# Designing a nanobody against a Macrococcus YpoC-like protein

The target is a YpoC-like domain-containing protein from Macrococcus, and the sequence here may be a single domain of it. The site is a mostly helical surface with some loop residues.

Target sequence: MQAEEWFSMKETELDKLADSKHLHQEEGVQLIAEYRIALLEMMFEINDRRTVNLSELSELEYKPLNVVERVDYFSQNKFHFMRYQQMKTMRQELKKLKAVMEIRKKRKI

Starting nanobody (VHH): QVQLQESGGGLVMTGGSLRLSCAVSGRSASTYDMAWFRQAPGKEREFVSGMPAGSSIIYSADSVKDRFTISRDKTKNTVYLQMNSLKPEDTAVYYCAARKDPADIFNTPAEEYDYWGQGTQVTVSS

In silico complex, binder last:
């Protein structure tokens, strides 16, 4: 499954739970955890890193603003609505960073 | 009830490599937040590297992040610490630790870990 299709599918499920105020329940918390893992994997993949090591966040070449503080926030097992919204925002930032990375790769030949 | 047993420690030369093992018995290691800590003589126990329950995400202390890597082998129910480019300042007793109630893991102190191994000595000579 392509990464964009996966994120779209999970966001559809998570958005329904957010709208009905059920994100705090077991299913919502589990889906948020899966979303967080995929988001971090995308971030590290953009930077050609196979292992997601959170101690490396500040060293990434292509990273969102305030990445350490934001990852710490949405890695907490609370504030489920807000942390999910912040993760969706970060996903959009990562899409833009990936495009920037791809442009720079072509110029570095 | 879970029991942790470290192994693989020993004497190694500066620049060398060593892999520590933490055998987990009683429960699956994947259900715990797992971590390695170390304690040098006269110092406090310090976090080395950790891995949240059910996840392949890792986090490591700044002093070791490019040299040490935690991992998990589900079939052997064992957690590893791969240590590369060893330095004399890495000399310590290394402990495996487990936290039963997984939480968000970033800068987790030793006091939050419920289960501990007895430790394995790593000595790095010049």
């Amino acid at each position: 499954m392509q990464a964009e299709e996966w994120f779209s599918m999970k966001e559809t499920e998570l958005d329904k739970l957010a709208d009905s105020k059920h994100l705090h329940q077991e299913e919502g918390v589990q889906l948020i955890a899966e979303y967080r893992i995929a988001l971090l994997e995308m971030m590290f993949e953009i930077n050609d890193r196979r292992t997601v090591n959170l101690s490396e966040l500040s060293e990434l070449e292509y990273k969102p603003l305030n990445v350490v503080e934001r990852v710490d926030y949405f890695s907490q097992n609370k504030f489920h609505f807000m942390r999910y919204q912040q993760m969706k925002t970060m996903r959009q930032e990562l899409k833009k960073l990936k495009a920037v990375m791809e442009i720079r790769k072509k110029r570095k030949i | 009830q879970v029991q942790l047993q470290e192994s693989g420690g020993g004497l190694v030369m500066t620049g060398g490599s060593l892999r520590l093992s933490c055998a987990v018995s009683g429960r699956s290691a994947s259900t715990y937040d797992m971590a390695w800590f170390r304690q040098a003589p006269g110092k406090e126990r310090e976090f080395v590297s950790g891995m949240p329950a059910g996840s392949s995400i890792i986090y490591s202390a700044d002093s070791v992040k490019d040299r040490f890597t935690i991992s998990r082998d589900k079939t052997k129910n064992t957690v590893y610490l791969q240590m590369n480019s060893l330095k004399p300042e890495d000399t310590a007793v290394y402990y495996c630790a487990a936290r039963k109630d997984p939480a968000d893991i970033f800068n987790t102190p030793a006091e939050e870990y419920d289960y501990w191994g007895q430790g394995t000595q790593v000595t790095v000579s010049s």

All structures and outcomes below are computed predictions rather than measurements, so real binding may differ. Residues are numbered sequentially along each chain, not by an antibody scheme. Each variant is compared with the baseline, the best design so far. The first baseline is the starting nanobody, which has no reliable pose on the target.

## Variant 1

Q: What happens when the binder's Ala103, in the CDR3 loop, changes to Leu?

A: Ala103 to Leu ranks worse and is dropped. Leucine adds nonpolar bulk, but neither design is placed reliably enough to show what it meets.

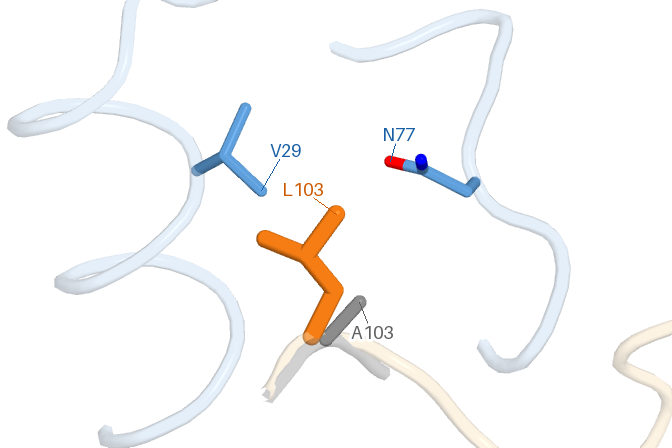
Ala103 to Leu near target Val29 and Asn77, with the old binder laid onto the new pose, the old side chain gray, the new one orange and target residues blue. These views use one predicted model apiece and draw its polar contacts as dashes; the text follows the consensus of the predictions, so the two can differ.

## Variant 2

Q: How does Ser56 to Asn, in the binder's CDR2 loop, fare?

A: With Asn56, the design ranks about the same, and the baseline stays. One small polar side chain replaces another, and the pose remains uncertain.

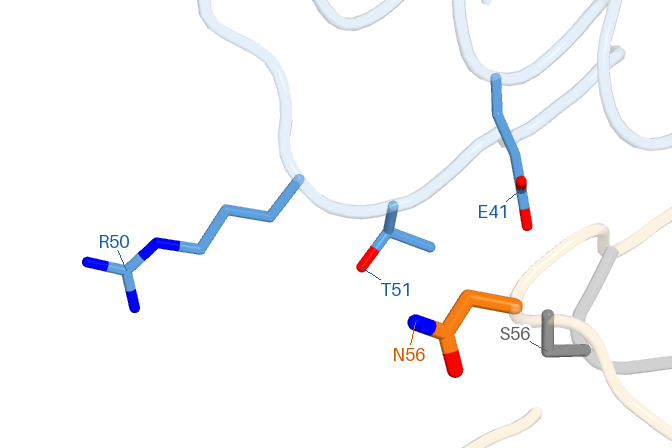
Ser56 to Asn, with target Glu41, Arg50 and Thr51.

## Variant 3

Q: What follows from Ser56 to Ile and Ile58 to Leu in CDR2, with Asp104 to Gln in CDR3?

A: The combination ranks worse and is discarded. CDR2 becomes more hydrophobic and CDR3 loses a negative charge, but there are no trustworthy contacts to explain the decline.

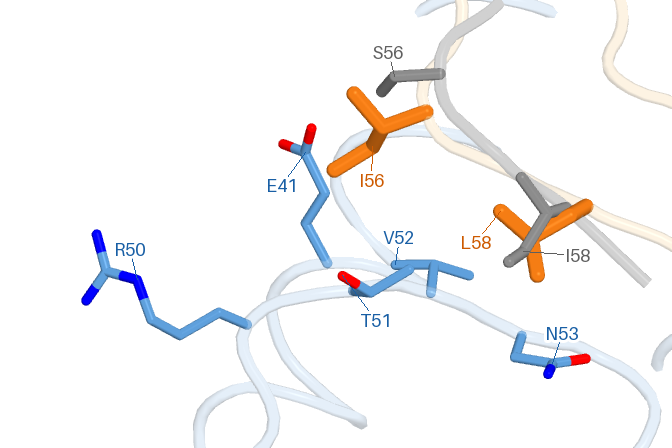
Ile58 to Leu and Ser56 to Ile, with target Glu41, Arg50, Thr51, Val52 and Asn53.

## Variant 4

Q: What about Ser55 to Trp in CDR2, with Asp104 to Gly in CDR3?

A: This pair ranks worse, so neither edit stays. Tryptophan adds a large aromatic group, while glycine removes a charge and loosens the backbone. The binder still has no dependable placement.

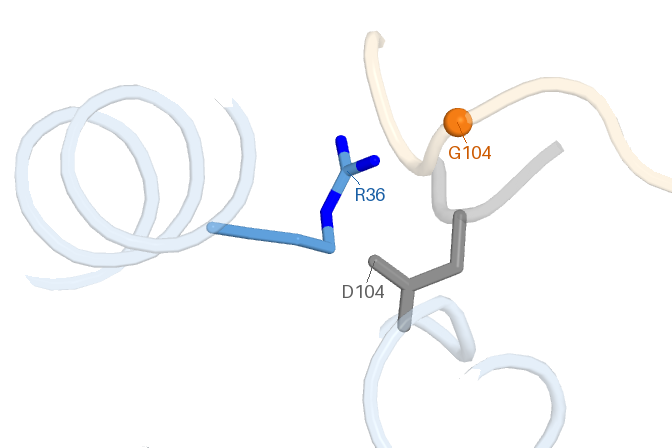
Asp104 to Gly near target Arg36, with the old binder laid onto the new pose.

## Variant 5

Q: What does Glu111 to Asp do in CDR3?

A: The ranking is essentially unchanged, and the baseline keeps Glu111. The edit shortens the side chain and preserves its charge, without settling the pose.

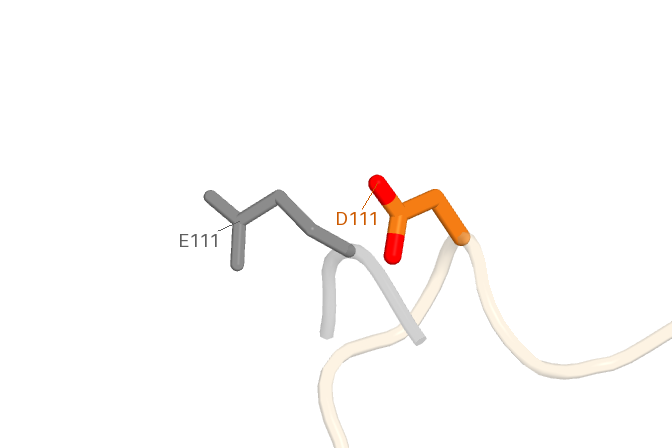
Glu111 to Asp, with no target residue close enough to draw.

## Variant 6

Q: How do Ser55 to Ile and Ile58 to Asp, both in CDR2, fare together?

A: They rank worse and are set aside. One position gains a hydrophobic side chain while the other trades one for a charge. With the pose unresolved, the cause is unclear.

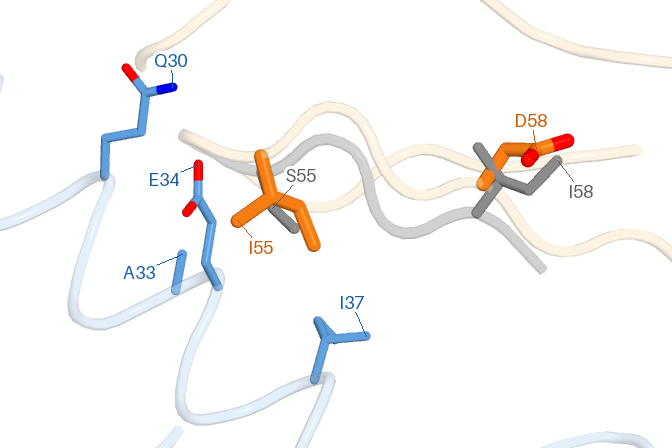
Ile58 to Asp and Ser55 to Ile near target Gln30, Ala33, Glu34 and Ile37, with the old binder laid onto the new pose.

## Variant 7

Q: What is the effect of Ile58 to Val in CDR2?

A: Valine ranks worse, so Ile58 remains. The side chain keeps its branching and loses a carbon, but neither pose is firm enough to show why that matters.

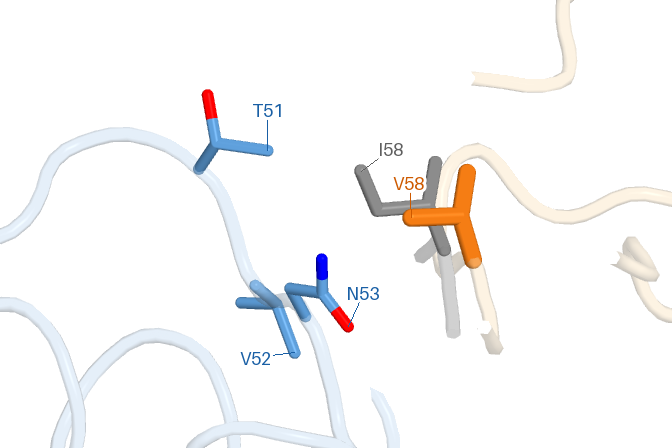
Ile58 to Val, with target Thr51, Val52 and Asn53.

## Variant 8

Q: What happens with Pro52 to Glu in CDR2?

A: Pro52 to Glu ranks far better and becomes the baseline. The previously unplaced binder now has a credible pose, in which Glu52 forms a salt bridge with target Arg36.

Proline has no charge to offer this helical arginine, whereas glutamate carries a negative one on a flexible arm. The pairing plausibly anchors the binder, although removing proline's backbone constraint may also help CDR2 fit.

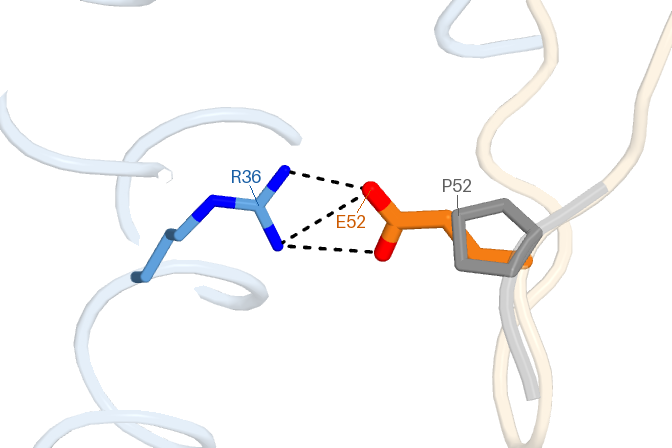
Pro52 to Glu, with target Arg36.

## Variant 9

Q: What comes of Ser56 to Asn in CDR2, with Ile105 to Leu and Asn107 to Lys in CDR3?

A: The design ranks better, and all three edits carry forward. Binder position 56 only grazes target Thr51 and Val52 before and after, and position 105 likewise brushes target Leu54. Neither Asn107 nor Lys107 makes a consistent contact. Elsewhere, binder Asp104 stops resting against target Gln76.

These contacts do not explain the gain, and no single edit can take the credit.

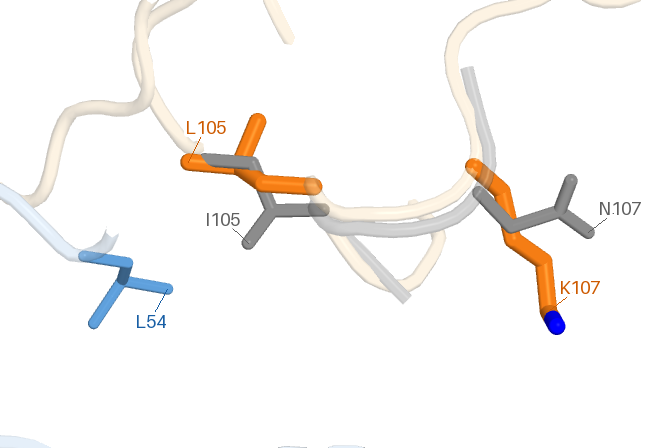
Ile105 to Leu and Asn107 to Lys, with target Leu54.

## Variant 10

Q: How does the design respond to Ser55 to Thr in CDR2, with Asp104 to Ser in CDR3?

A: This pair ranks better and joins the baseline. Binder Thr55 lies against target Ile37, as the serine did. Binder Asp104 sat close to target Asp72, another negative charge, whereas Ser104 hydrogen-bonds to it. Replacing repulsion with a hydrogen bond is a plausible reason for the gain, though the edits are not tested separately.

The interface also shifts. Binder Phe106 gains packing against target Leu57 and Val68. Meanwhile, binder Ile57 loses its packing with target Ile37, and binder Tyr59 eases away from target Leu54 and Ser55.

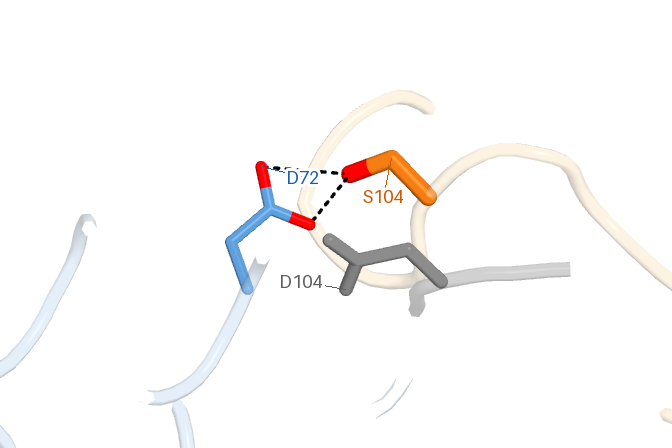
Asp104 to Ser near target Asp72, with the old binder laid onto the new pose.

## Variant 11

Q: What does Ile58 to Asp, in CDR2, do on its own?

A: It ranks far worse and is rejected. In the baseline, Ile58 rests against target Thr51 and Asn53, while its backbone hydrogen-bonds to the backbones of target Val52 and Leu54. With Asp58, no reliable pose remains.

Aspartate could in principle make the same backbone bonds, which points to the side chain. A short, charged group that favors water probably fits poorly against this target loop.

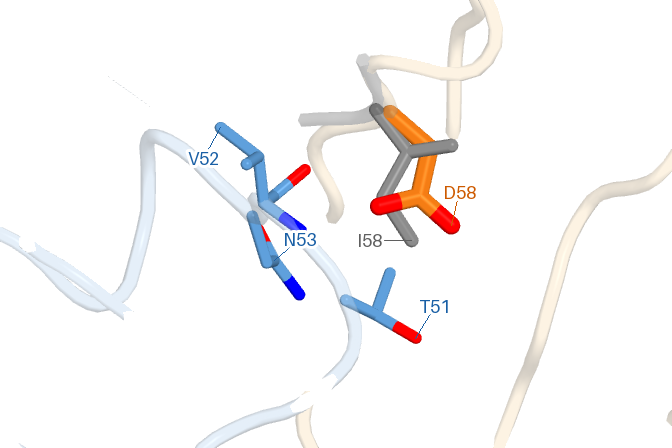
Ile58 to Asp near target Thr51, Val52 and Asn53, with the variant laid onto the earlier design's pose.

## Variant 12

Q: How does Phe106 to Tyr fare in CDR3?

A: Tyrosine ranks far worse, so Phe106 stays. The phenylalanine nestles against target Leu54, Leu57, Val68, Val71 and Asp72, a largely hydrophobic patch. Tyr106 keeps only the packing with Asp72, suggesting that its added hydroxyl is hard to accommodate there.

Binder Ser104 also loses its hydrogen bond to target Asp72, and binder Leu105 its packing with target Leu54. New packing of binder Ile57 with target Ile37, and binder Tyr59 with target Leu54, evidently does not compensate.

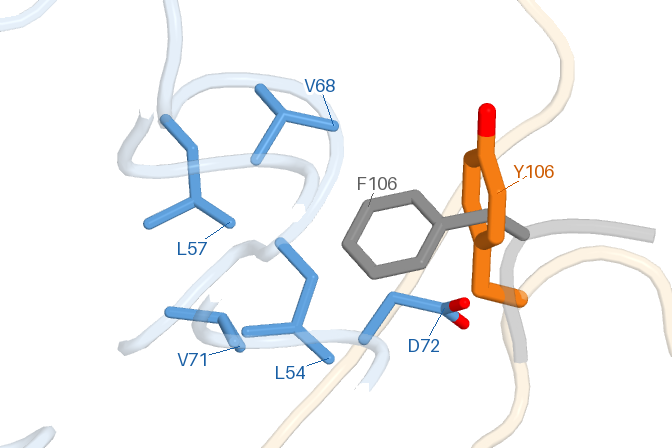
Phe106 to Tyr, with target Leu54, Leu57, Val68, Val71 and Asp72.

## Variant 13

Q: What follows from Glu52 to Asp and Ile57 to Gly in CDR2, with Phe106 to Ser in CDR3?

A: Together they rank far worse, and none is kept. The pose becomes uncertain. Asp52 shortens the side chain that reached target Arg36, Gly57 removes the one that lay against target Val52 and Leu54, and Ser106 takes the ring away from the hydrophobic patch. Any of these could contribute.

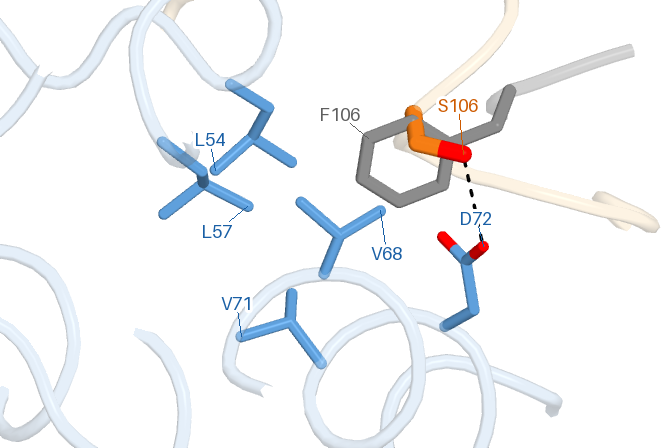
Phe106 to Ser, with target Leu54, Leu57, Val68, Val71 and Asp72.

## Variant 14

Q: What is the effect of Phe106 to Trp in CDR3?

A: With Trp106, the design ranks far worse, and the baseline holds. Tryptophan covers the same target residues as phenylalanine and adds a hydrogen bond to target Asp72. However, binder Ser104 loses its own bond to Asp72, and binder Leu105 no longer presses against target Leu54. Binder Ile57, Tyr59 and Ser104 gain packing with target Ile37, Leu54 and Ser75, respectively.

The larger ring may displace its CDR3 neighbors, but the contacts do not fully explain so large a drop.

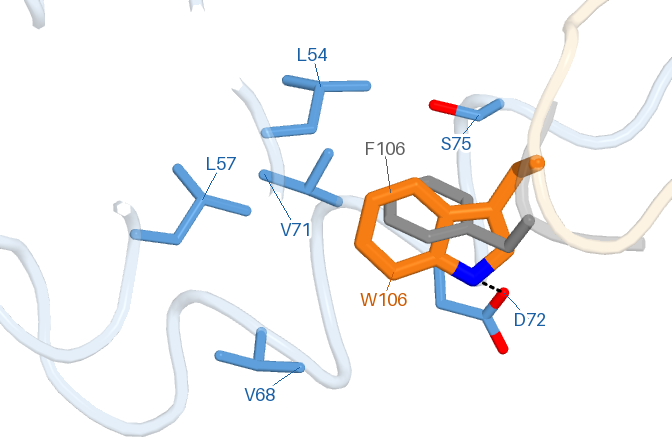
Phe106 to Trp near target Leu54, Leu57, Val68, Val71, Asp72 and Ser75, with the old binder laid onto the new pose.

## Variant 15

Q: What happens with Phe106 to Asn in CDR3?

A: Asparagine ranks far worse and is dropped. Where Phe106 spanned the hydrophobic patch, Asn106 merely skims target Asp72, probably because it is too small and polar for that surface. Binder Ser104 again loses its hydrogen bond to target Asp72, and binder Leu105 its packing with target Leu54.

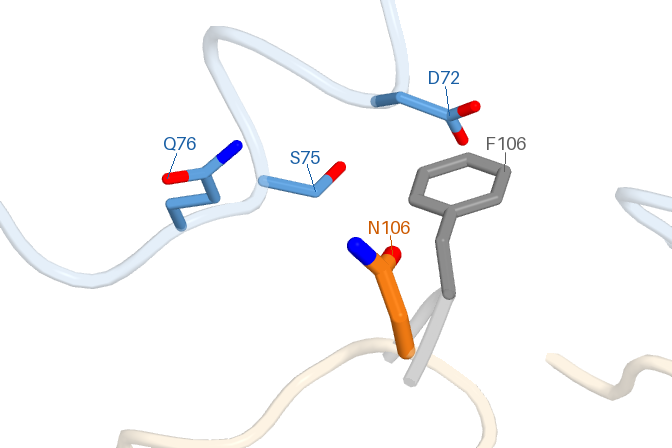
Phe106 to Asn near target Asp72, Ser75 and Gln76, with the old binder laid onto the new pose.

## Variant 16

Q: What comes of Ile58 to Arg and Tyr59 to His in CDR2, with Phe106 to Tyr in CDR3?

A: The combination ranks far worse and is not carried forward. Arg58 preserves the packing and backbone bonds of Ile58. His59 settles against target Leu54 and Ser55, which Tyr59 only brushed. Tyr106 contacts target Leu54 and Asp72 and hydrogen-bonds to the Leu54 backbone, but gives up target Leu57, Val68 and Val71. Binder Lys65 also loses its hydrogen bond to the backbone of target Ser55.

Tyr106 alone is very costly in variant 12, so it could account for this result. The effects of the other edits remain unknown.

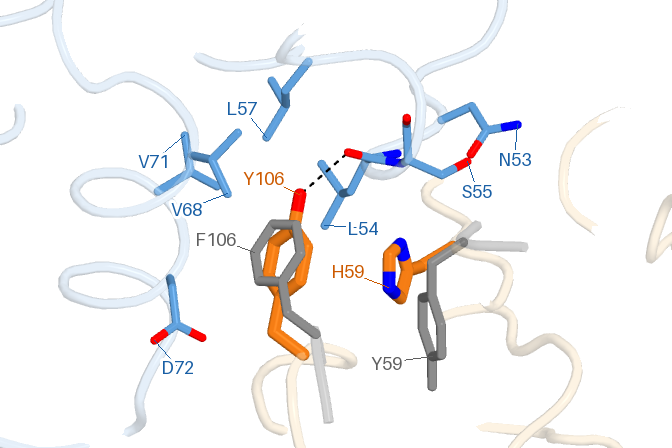
Phe106 to Tyr and Tyr59 to His, with target Asn53, Leu54, Ser55, Leu57, Val68, Val71 and Asp72.

## What this target wants from a binder

The best design is variant 10, which ranks far better than the start and has a confidently predicted interface. It carries Pro52 to Glu, Ser55 to Thr, Ser56 to Asn, Asp104 to Ser, Ile105 to Leu and Asn107 to Lys.

Final sequence: QVQLQESGGGLVMTGGSLRLSCAVSGRSASTYDMAWFRQAPGKEREFVSGMEAGTNIIYSADSVKDRFTISRDKTKNTVYLQMNSLKPEDTAVYYCAARKDPASLFKTPAEEYDYWGQGTQVTVSS

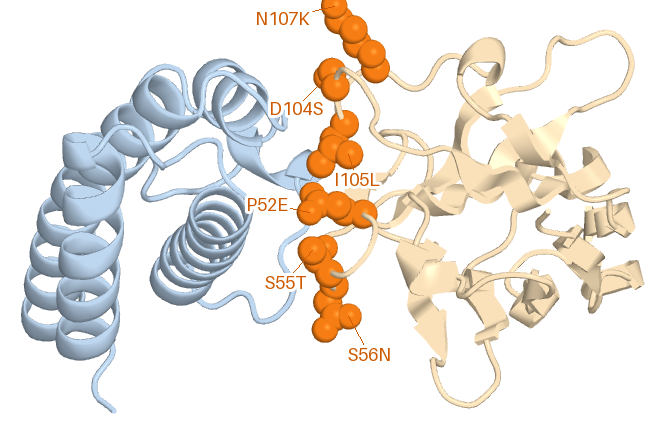
The final complex, with the target pale blue, the binder pale orange and side chains that differ from the start as orange spheres.

In CDR2, the predictions favor glutamate at position 52, paired with target Arg36, and isoleucine at 58, lying along target Thr51 and Asn53 while the backbones hydrogen-bond. Binder Thr55 adds packing against target Ile37, and binder Ile57 against target Val52 and Leu54. Framework Lys65, never edited, contacts target Ser55 and forms a salt bridge with target Glu59.

In CDR3, they favor phenylalanine at 106, a nonpolar ring that fits the patch of target Leu54, Leu57, Val68 and Val71, with binder Leu105 packing alongside. A small, neutral hydrogen-bond donor at 104 appears to suit target Asp72.

The predictions argue against proline at binder position 52, aspartate at 58 and probably a negative charge at 104. They also disfavor making position 106 larger or more polar, even when the replacement offers a new hydrogen bond.